A binder for this site on IscA, an iron-binding protein of Fe-S cluster assembly from Bacillales, faces a mixed chemical problem. It must cover hydrophobic side chains, satisfy the backbone hydrogen-bonding groups of several strands and accommodate a stretch rich in acidic residues.

Target sequence: MNMTEQAKTYIQQAMVENAVDTIRFYSVAGCCGSSLAVALQPAEESDLVEIIDEVKIAIQPEMKEELSNVTIATEEDNGELSLVLEGYNPSACC

Starting 94-residue minibinder: GRSLDEVFEELLDEFKFISDRRKRIIRREFRRNKDKAKVYRDPKTGRIIYEIPFSNPEFKTKKGYVVLAEEKDDYRLVVEFFKDGRVKIIIEIP

Structure prediction before any mutation:
């Protein structure tokens, strides 16, 4: 998993504003399987914790392979940023 | 307890990593499509799950969007973005 410089800055600013030091990647239940979720929240006991470019990342182990080649990036829309995952291909379900 | 609309609005406002313009579009599509939600109970947790899919060209991208989640007081909002402009809104109510 990699991160662009702009994504790093964007995430770090959000962490300061929300008094949180971790971005967590985890699966949530769906009707035909699991969906990925991304949130600013503490790691859970079973999470894989990594530091990438000075950003603390928690990954639920079930998501590790799916995220291994993903780049955390940004997309700009009318001067506003959004976080995107380059190389992530979410499953269609139900 | 909180209604479906209250959960959606409160948690959407808390989303980080997505532009305000795109939040406004998601809000509009929720209001248009919520009566067509797929609704079921998660047998593991007993929670009520609402799945509200929509498609909008504004969300088409080569980069892909991150799957976003927020939770508060056991309520959860998940929004999954697909490269082809499909979006899935998932709301969990305890």
């Amino acid at each position: 998993m990699n991160m662009t410089e702009q994504a790093k800055t964007y995430i770090q600013q959000a962490m300061v504003e929300n008094a949180v030091d971790t971005i967590r990647f985890y699966s949530v239940a769906g009707c035909c399987g699991s969906s990925l979720a991304v949130a600013l929240q503490p790691a859970e006991e079973s999470d894989l914790v990594e530091i990438i470019d000075e950003v603390k990342i928690a990954i639920q182990p079930e998501m590790k392979e799916e995220l291994s080649n993903v780049t955390i990036a940004t997309e700009e829309d009318n001067g506003e940023l959004s976080l995107v995952l380059e190389g992530y291909n979410p499953s269609a379900c139900c | 307890g909180r209604s479906l609309d209250e959960v959606f609005e409160e948690l959407l406002d808390e989303f980080k990593f997505i532009s305000d313009r795109r939040k406004r579009i998601i809000r509009r599509e929720f209001r248009r499509n919520k009566d067509k939600a797929k609704v079921y109970r998660d047998p593991k947790t007993g929670r009520i799950i609402y799945e509200i899919p929509f498609s909008n060209p504004e969300f088409k991208t080569k980069k892909g969007y991150v799957v976003l989640a927020e939770e508060k007081d056991d309520y959860r909002l998940v929004v999954e973005f697909f490269k082809d402009g499909r979006v899935k809104i998932i709301i969990e109510i305890p």

All structures and effects on binding reported here were computed, and none was measured. Each variant was made from the best design so far and compared with it. Substitutions always refer to the binder.

## Variant 1: V66Y

Val66, in the binder's third strand, packed against target Leu83 and Val84. Replacing it with tyrosine reduced predicted binding. Tyr66 touched the same two residues, so the contacts did not explain the loss, although the ring may have suited this strand position less well than a compact, β-branched side chain.

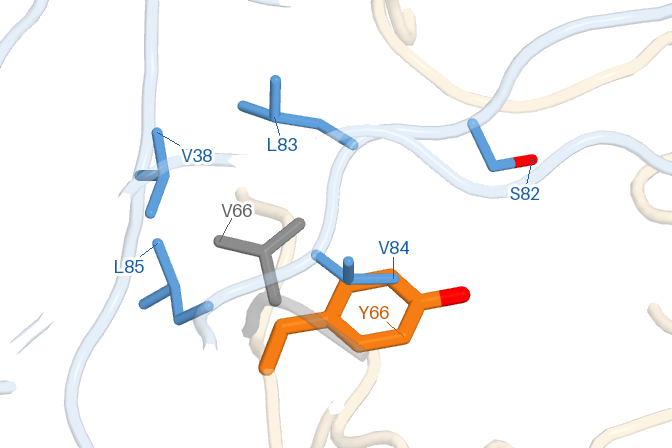
V66Y near target Leu83 and Val84, with the old side chain in gray, the new one in orange and target residues in blue. Only one of the repeated predictions is pictured each time, with dashes for its possible hydrogen bonds; the text follows the consensus of the predictions, so the two can differ.

## Variant 2: E80P+F82Y

In the binder's fourth strand, Glu80 hydrogen-bonded to target Ser35 and Phe82 rested on target Pro90. Predicted binding was unchanged by the pair. Pro80 made no lasting contact, and Tyr82 only grazed the target's C-terminal tail, suggesting that neither original contact was essential. The starting design was kept.

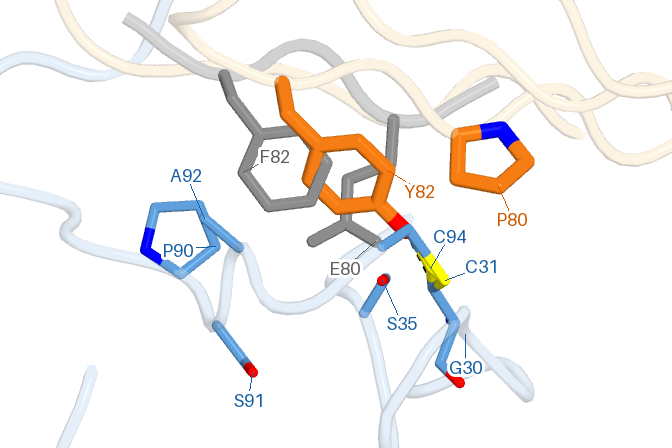
E80P+F82Y with target Ser35, Pro90, Ser91, Ala92 and Cys94.

## Variant 3: E51F

Glu51, in the binder's second strand, brushed target Gly30 and Cys31. Phenylalanine left predicted binding unchanged and was not adopted. Its ring packed on both loop residues, but a salt bridge between binder Arg22 and target Glu75 disappeared, so gains and losses may have cancelled.

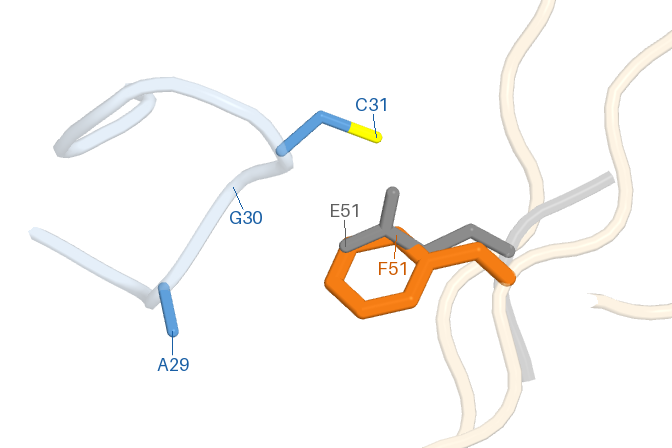
E51F beside target Ala29, Gly30 and Cys31.

## Variant 4: K63F+R76K

Binder loop residue Lys63 formed a salt bridge with target Glu86, hydrogen-bonded to the target's Thr74 backbone and packed on its Val84. Binder Arg76, in the fourth strand, lay against target Val28. Predicted binding was unchanged, and neither substitution was kept. Phe63 preserved the packing without the polar bonds, while Lys76 lost steady contact. Two new backbone hydrogen bonds, to target Leu36 and Leu85, may have compensated.

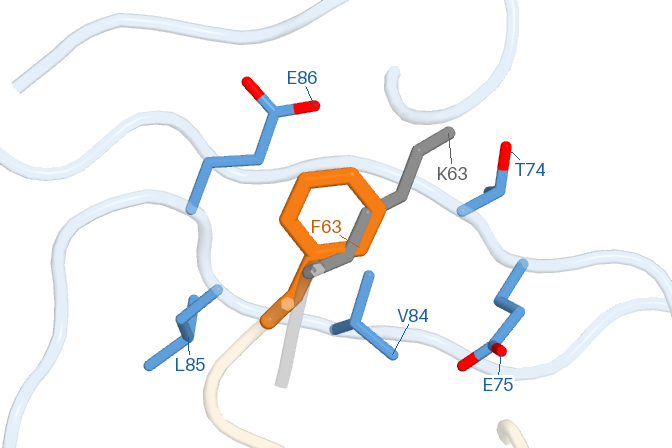
K63F with target Thr74, Val84 and Glu86.

## Variant 5: K16D+E51F

This variant changed binder Lys16, a loop residue lying against target Asn18, along with Glu51 beside the target's Gly30–Cys31 loop. The pair left predicted binding unchanged and was set aside. Asp16 hydrogen-bonded to target Asn18 and reached target Leu40, while Phe51 packed as in variant 3. Position 16 apparently did not need a positive charge.

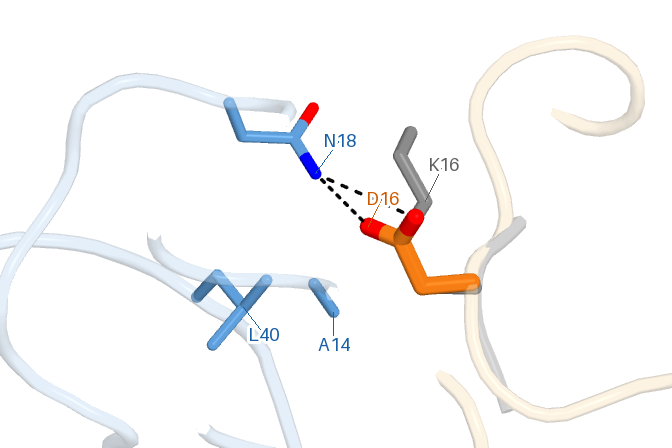
K16D near target Ala14, Asn18 and Leu40.

## Variant 6: K16N+F81V

Binder Lys16, next to target Asn18, was replaced together with Phe81, a fourth-strand residue with no stable target contact. Predicted binding was again unchanged, so the starting design remained in place. Asn16 made the same contacts as Asp16, and Val81 made none. An exposed hydrogen bond may add little because water can serve as an alternative partner.

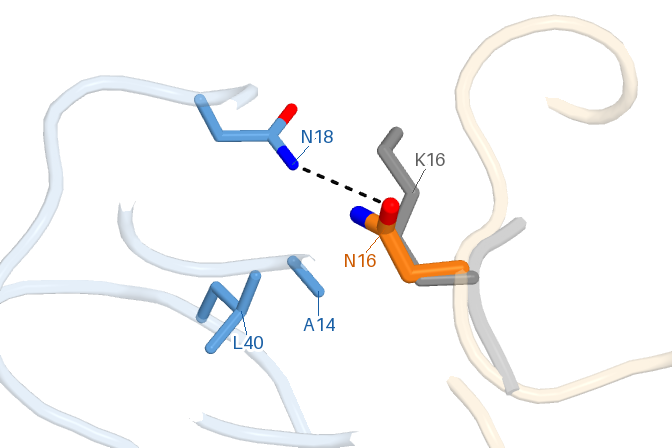
K16N near target Ala14, Asn18 and Leu40.

## Variant 7: V7I+F17L

Val7, in the binder's first helix, had no steady target contact. Binder loop residue Phe17 packed among target Tyr10, Ile11, Ala14, Ile23, Leu40 and Leu83, and formed a backbone hydrogen bond with Leu83. Predicted binding improved, making this the best design so far.

Ile7 stayed off the interface. Leu17 packed only on target Leu40, with its backbone bonded to target Tyr10. Nearby, binder Asp20 no longer lay close to the like-charged target Glu80. The smaller side chain may have let the loop settle more favorably, but the two substitutions were not tested separately.

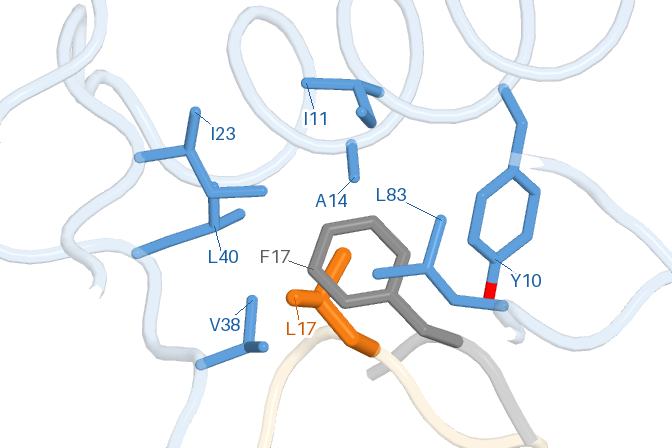
F17L among target Tyr10, Ile11, Ala14, Ile23, Leu40 and Leu83.

## Variant 8: L17W+E80Y

Binder Leu17 contacted target Tyr10 and Leu40, and binder Glu80 bonded to target Ser35. Introducing aromatic residues at both positions reduced predicted binding. Trp17 packed on target Tyr10, Ala14, Ile23 and Leu40 but lost the backbone bond to Tyr10. Tyr80 kept the Ser35 bond and added packing there. Either ring may have been too bulky despite the extra contact.

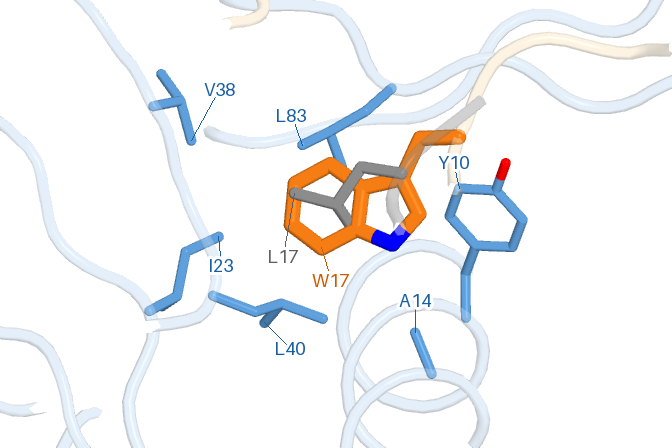
L17W among target Tyr10, Ala14, Ile23 and Leu40.

## Variant 9: K16R+L17M

In the binder loop, Lys16 now touched target Asn18 and Leu40, while Leu17 touched target Tyr10 and Leu40. With both replaced, predicted binding was unchanged, and the pair was not retained. Arg16 added a hydrogen bond to the target's Leu40 backbone. Met17 left Tyr10 and packed along target Val38, Ala39 and Leu40, suggesting that a flexible hydrophobic chain could find a comparable fit.

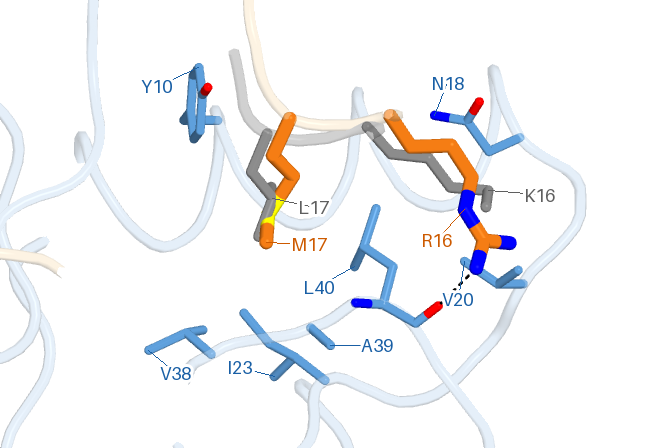
K16R+L17M with target Tyr10, Asn18, Val38, Ala39 and Leu40.

## Variant 10: L17V+K88L

Binder Leu17, against target Tyr10 and Leu40, was shortened, and Lys88, which skimmed target Cys31 from the binder's fifth strand, became leucine. This left predicted binding unchanged, and variant 7 remained the best design so far. Val17 kept both partners and Leu88 packed on Cys31. As with Phe51, covering this cysteine brought no evident benefit.

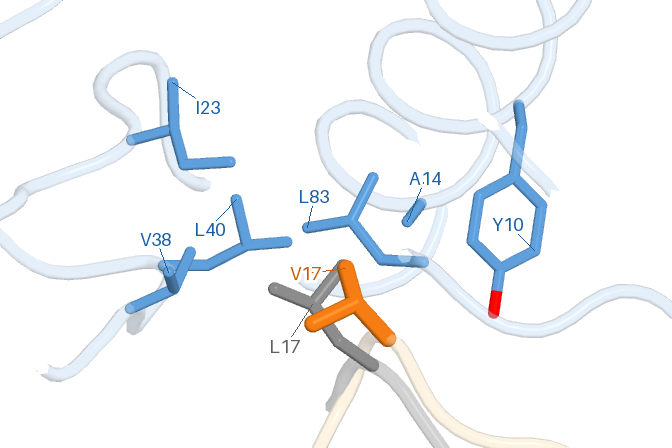
L17V near target Tyr10 and Leu40.

## Variant 11: K63R+A69Y

Binder Lys63 hydrogen-bonded with target Thr74 and Glu75 and packed on target Val84 and Glu86. Ala69, in the binder's third strand, lightly touched target Tyr26, Val28 and Val38 and their neighbors. Predicted binding was reduced. Arg63 formed a salt bridge with Glu86 but lost both hydrogen bonds, and Tyr69 packed on Tyr26 and Val28. Those lost bonds, or crowding by the ring, could account for the decline.

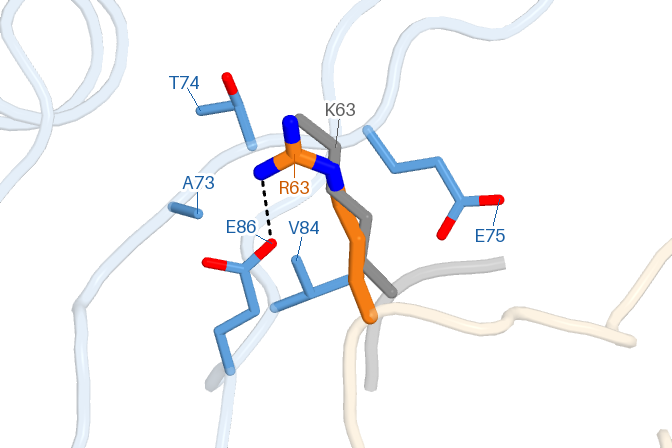
K63R with target Thr74, Glu75, Val84 and Glu86.

## Variant 12: K16V+A69V

Valine replaced both binder Lys16, which lay on target Asn18 and Leu40, and binder Ala69, in light contact with the target's strands. Predicted binding was greatly reduced. Val16 kept the same partners, whereas Val69 packed on target Val28 and Ala37, and binder Arg76 lost its contact with Val28. Both variants that enlarged Ala69 fared worse, suggesting limited room there, although each carried a second substitution.

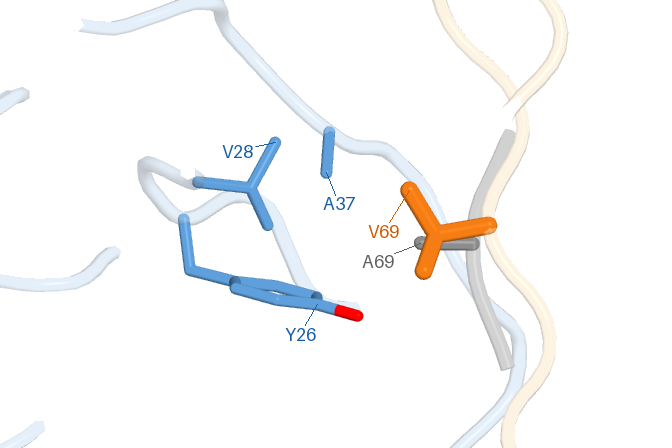
A69V facing target Tyr26, Val28 and Ala37.

## Variant 13: Y65F

Tyr65, in the binder's third strand, hydrogen-bonded to target Ser35, packed on target Tyr88 and Pro90, and paired its backbone with target Leu85. Removing its hydroxyl improved predicted binding, and this became the best design so far. Phe65 gave up the Ser35 bond but kept the other contacts. The ring probably supplied the useful interaction, while the hydroxyl's bond may not have repaid the cost of shedding water.

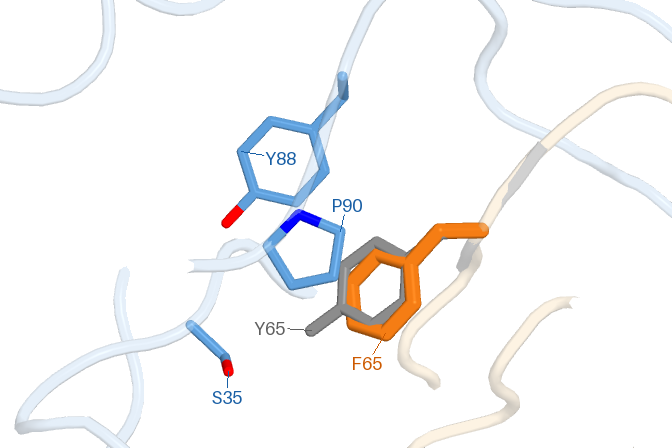
Y65F with target Ser35, Tyr88 and Pro90.

## Variant 14: F82P

Binder Phe82 by now made only glancing contact with target Pro90. Proline at this position greatly reduced predicted binding. Pro82 had no stable target contact, but losing so light a touch hardly explained the effect. Proline lacks a backbone NH and may have distorted the fourth strand here, even though it had been tolerated at position 80.

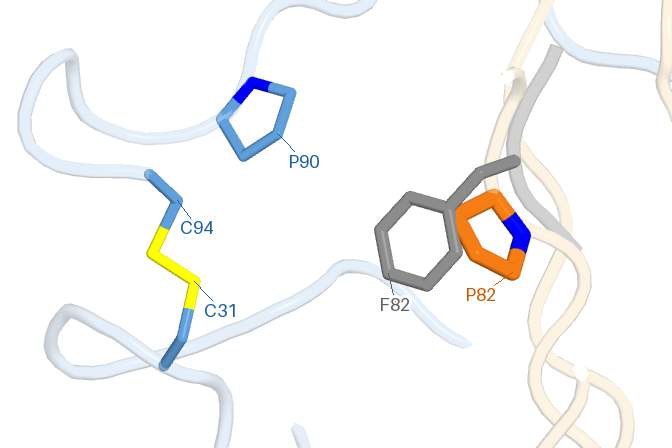
F82P near target Cys31, Pro90 and Cys94.

## Variant 15: V67A+E80N

Val67, in the binder's third strand, packed on target Leu36 and Ala37 and paired its backbone with target Val38. Binder Glu80 bonded to target Ser35. Together the substitutions greatly improved predicted binding, giving a new best design so far.

Ala67 kept the Leu36 contact and the backbone pairing. Asn80 hydrogen-bonded to the target's Leu36 backbone, and binder Leu17 now packed on target Tyr10, Ile11 and Ala14. The shorter side chains may have allowed a closer fit, although their separate contributions were unresolved.

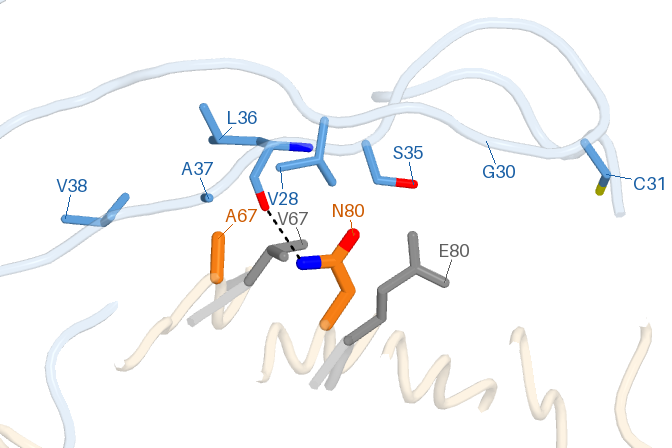
V67A+E80N along target Ser35, Leu36, Ala37 and Val38.

## Variant 16: N80L

Binder Asn80, bonded to the backbone of target Leu36, was exchanged for the similarly sized but nonpolar leucine. Predicted binding was greatly reduced. Leu80 only grazed target Ser35 and Cys94, and binder Leu17 lost contact with target Ile11 and Ala14 and its backbone bond to target Leu83. The asparagine's hydrogen bond probably helped to position the wider interface.

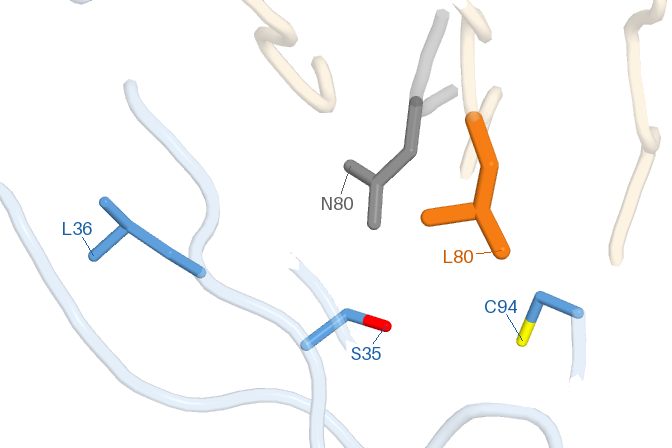
N80L with target Ser35, Leu36 and Cys94.

## The resulting design

Variant 15 was the best design overall, carrying V7I+F17L+Y65F+V67A+E80N. Its predicted binding was greatly improved over the start, and its interface was modelled with confidence.

Final sequence: GRSLDEIFEELLDEFKLISDRRKRIIRREFRRNKDKAKVYRDPKTGRIIYEIPFSNPEFKTKKGFVALAEEKDDYRLVVNFFKDGRVKIIIEIP

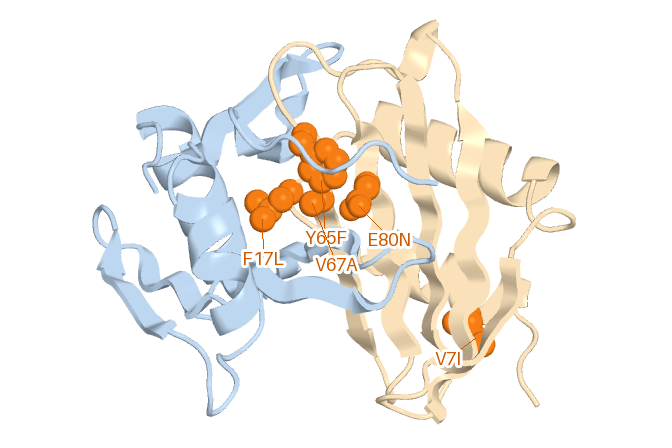
The final complex, with the target in pale blue, the binder in pale orange and side chains that differ from the start as orange spheres.

## What the predictions favored

The predictions favored a binder whose third strand made backbone hydrogen bonds to target Val38 and Leu85. Along that strand, they preferred phenylalanine to tyrosine at position 65, against target Tyr88 and Pro90, and valine to tyrosine at 66. The best design had alanine at both 67 and 69, consistent with a need for small side chains where the strands meet. Binder position 80 was best served by asparagine, whose amide reached the target's Leu36 backbone.

Binder position 17 suited an aliphatic side chain facing the hydrophobic patch around target Tyr10 and Leu40, with leucine retained and methionine or valine comparable in paired substitutions. Binder Arg21, Arg22 and Lys63 formed salt bridges with target Asp77, Glu75 and Glu86, respectively, although the arginines were never substituted and the lysine appeared replaceable.

The clearest substitutions to avoid were tyrosine at 66, leucine at 80 and proline at 82. Tryptophan at 17, tyrosine at 80 and larger residues at 69 were also suspect, on evidence from pairs alone. Added packing on target Cys31 and extra hydrogen bonds from binder position 16 brought no predicted gain.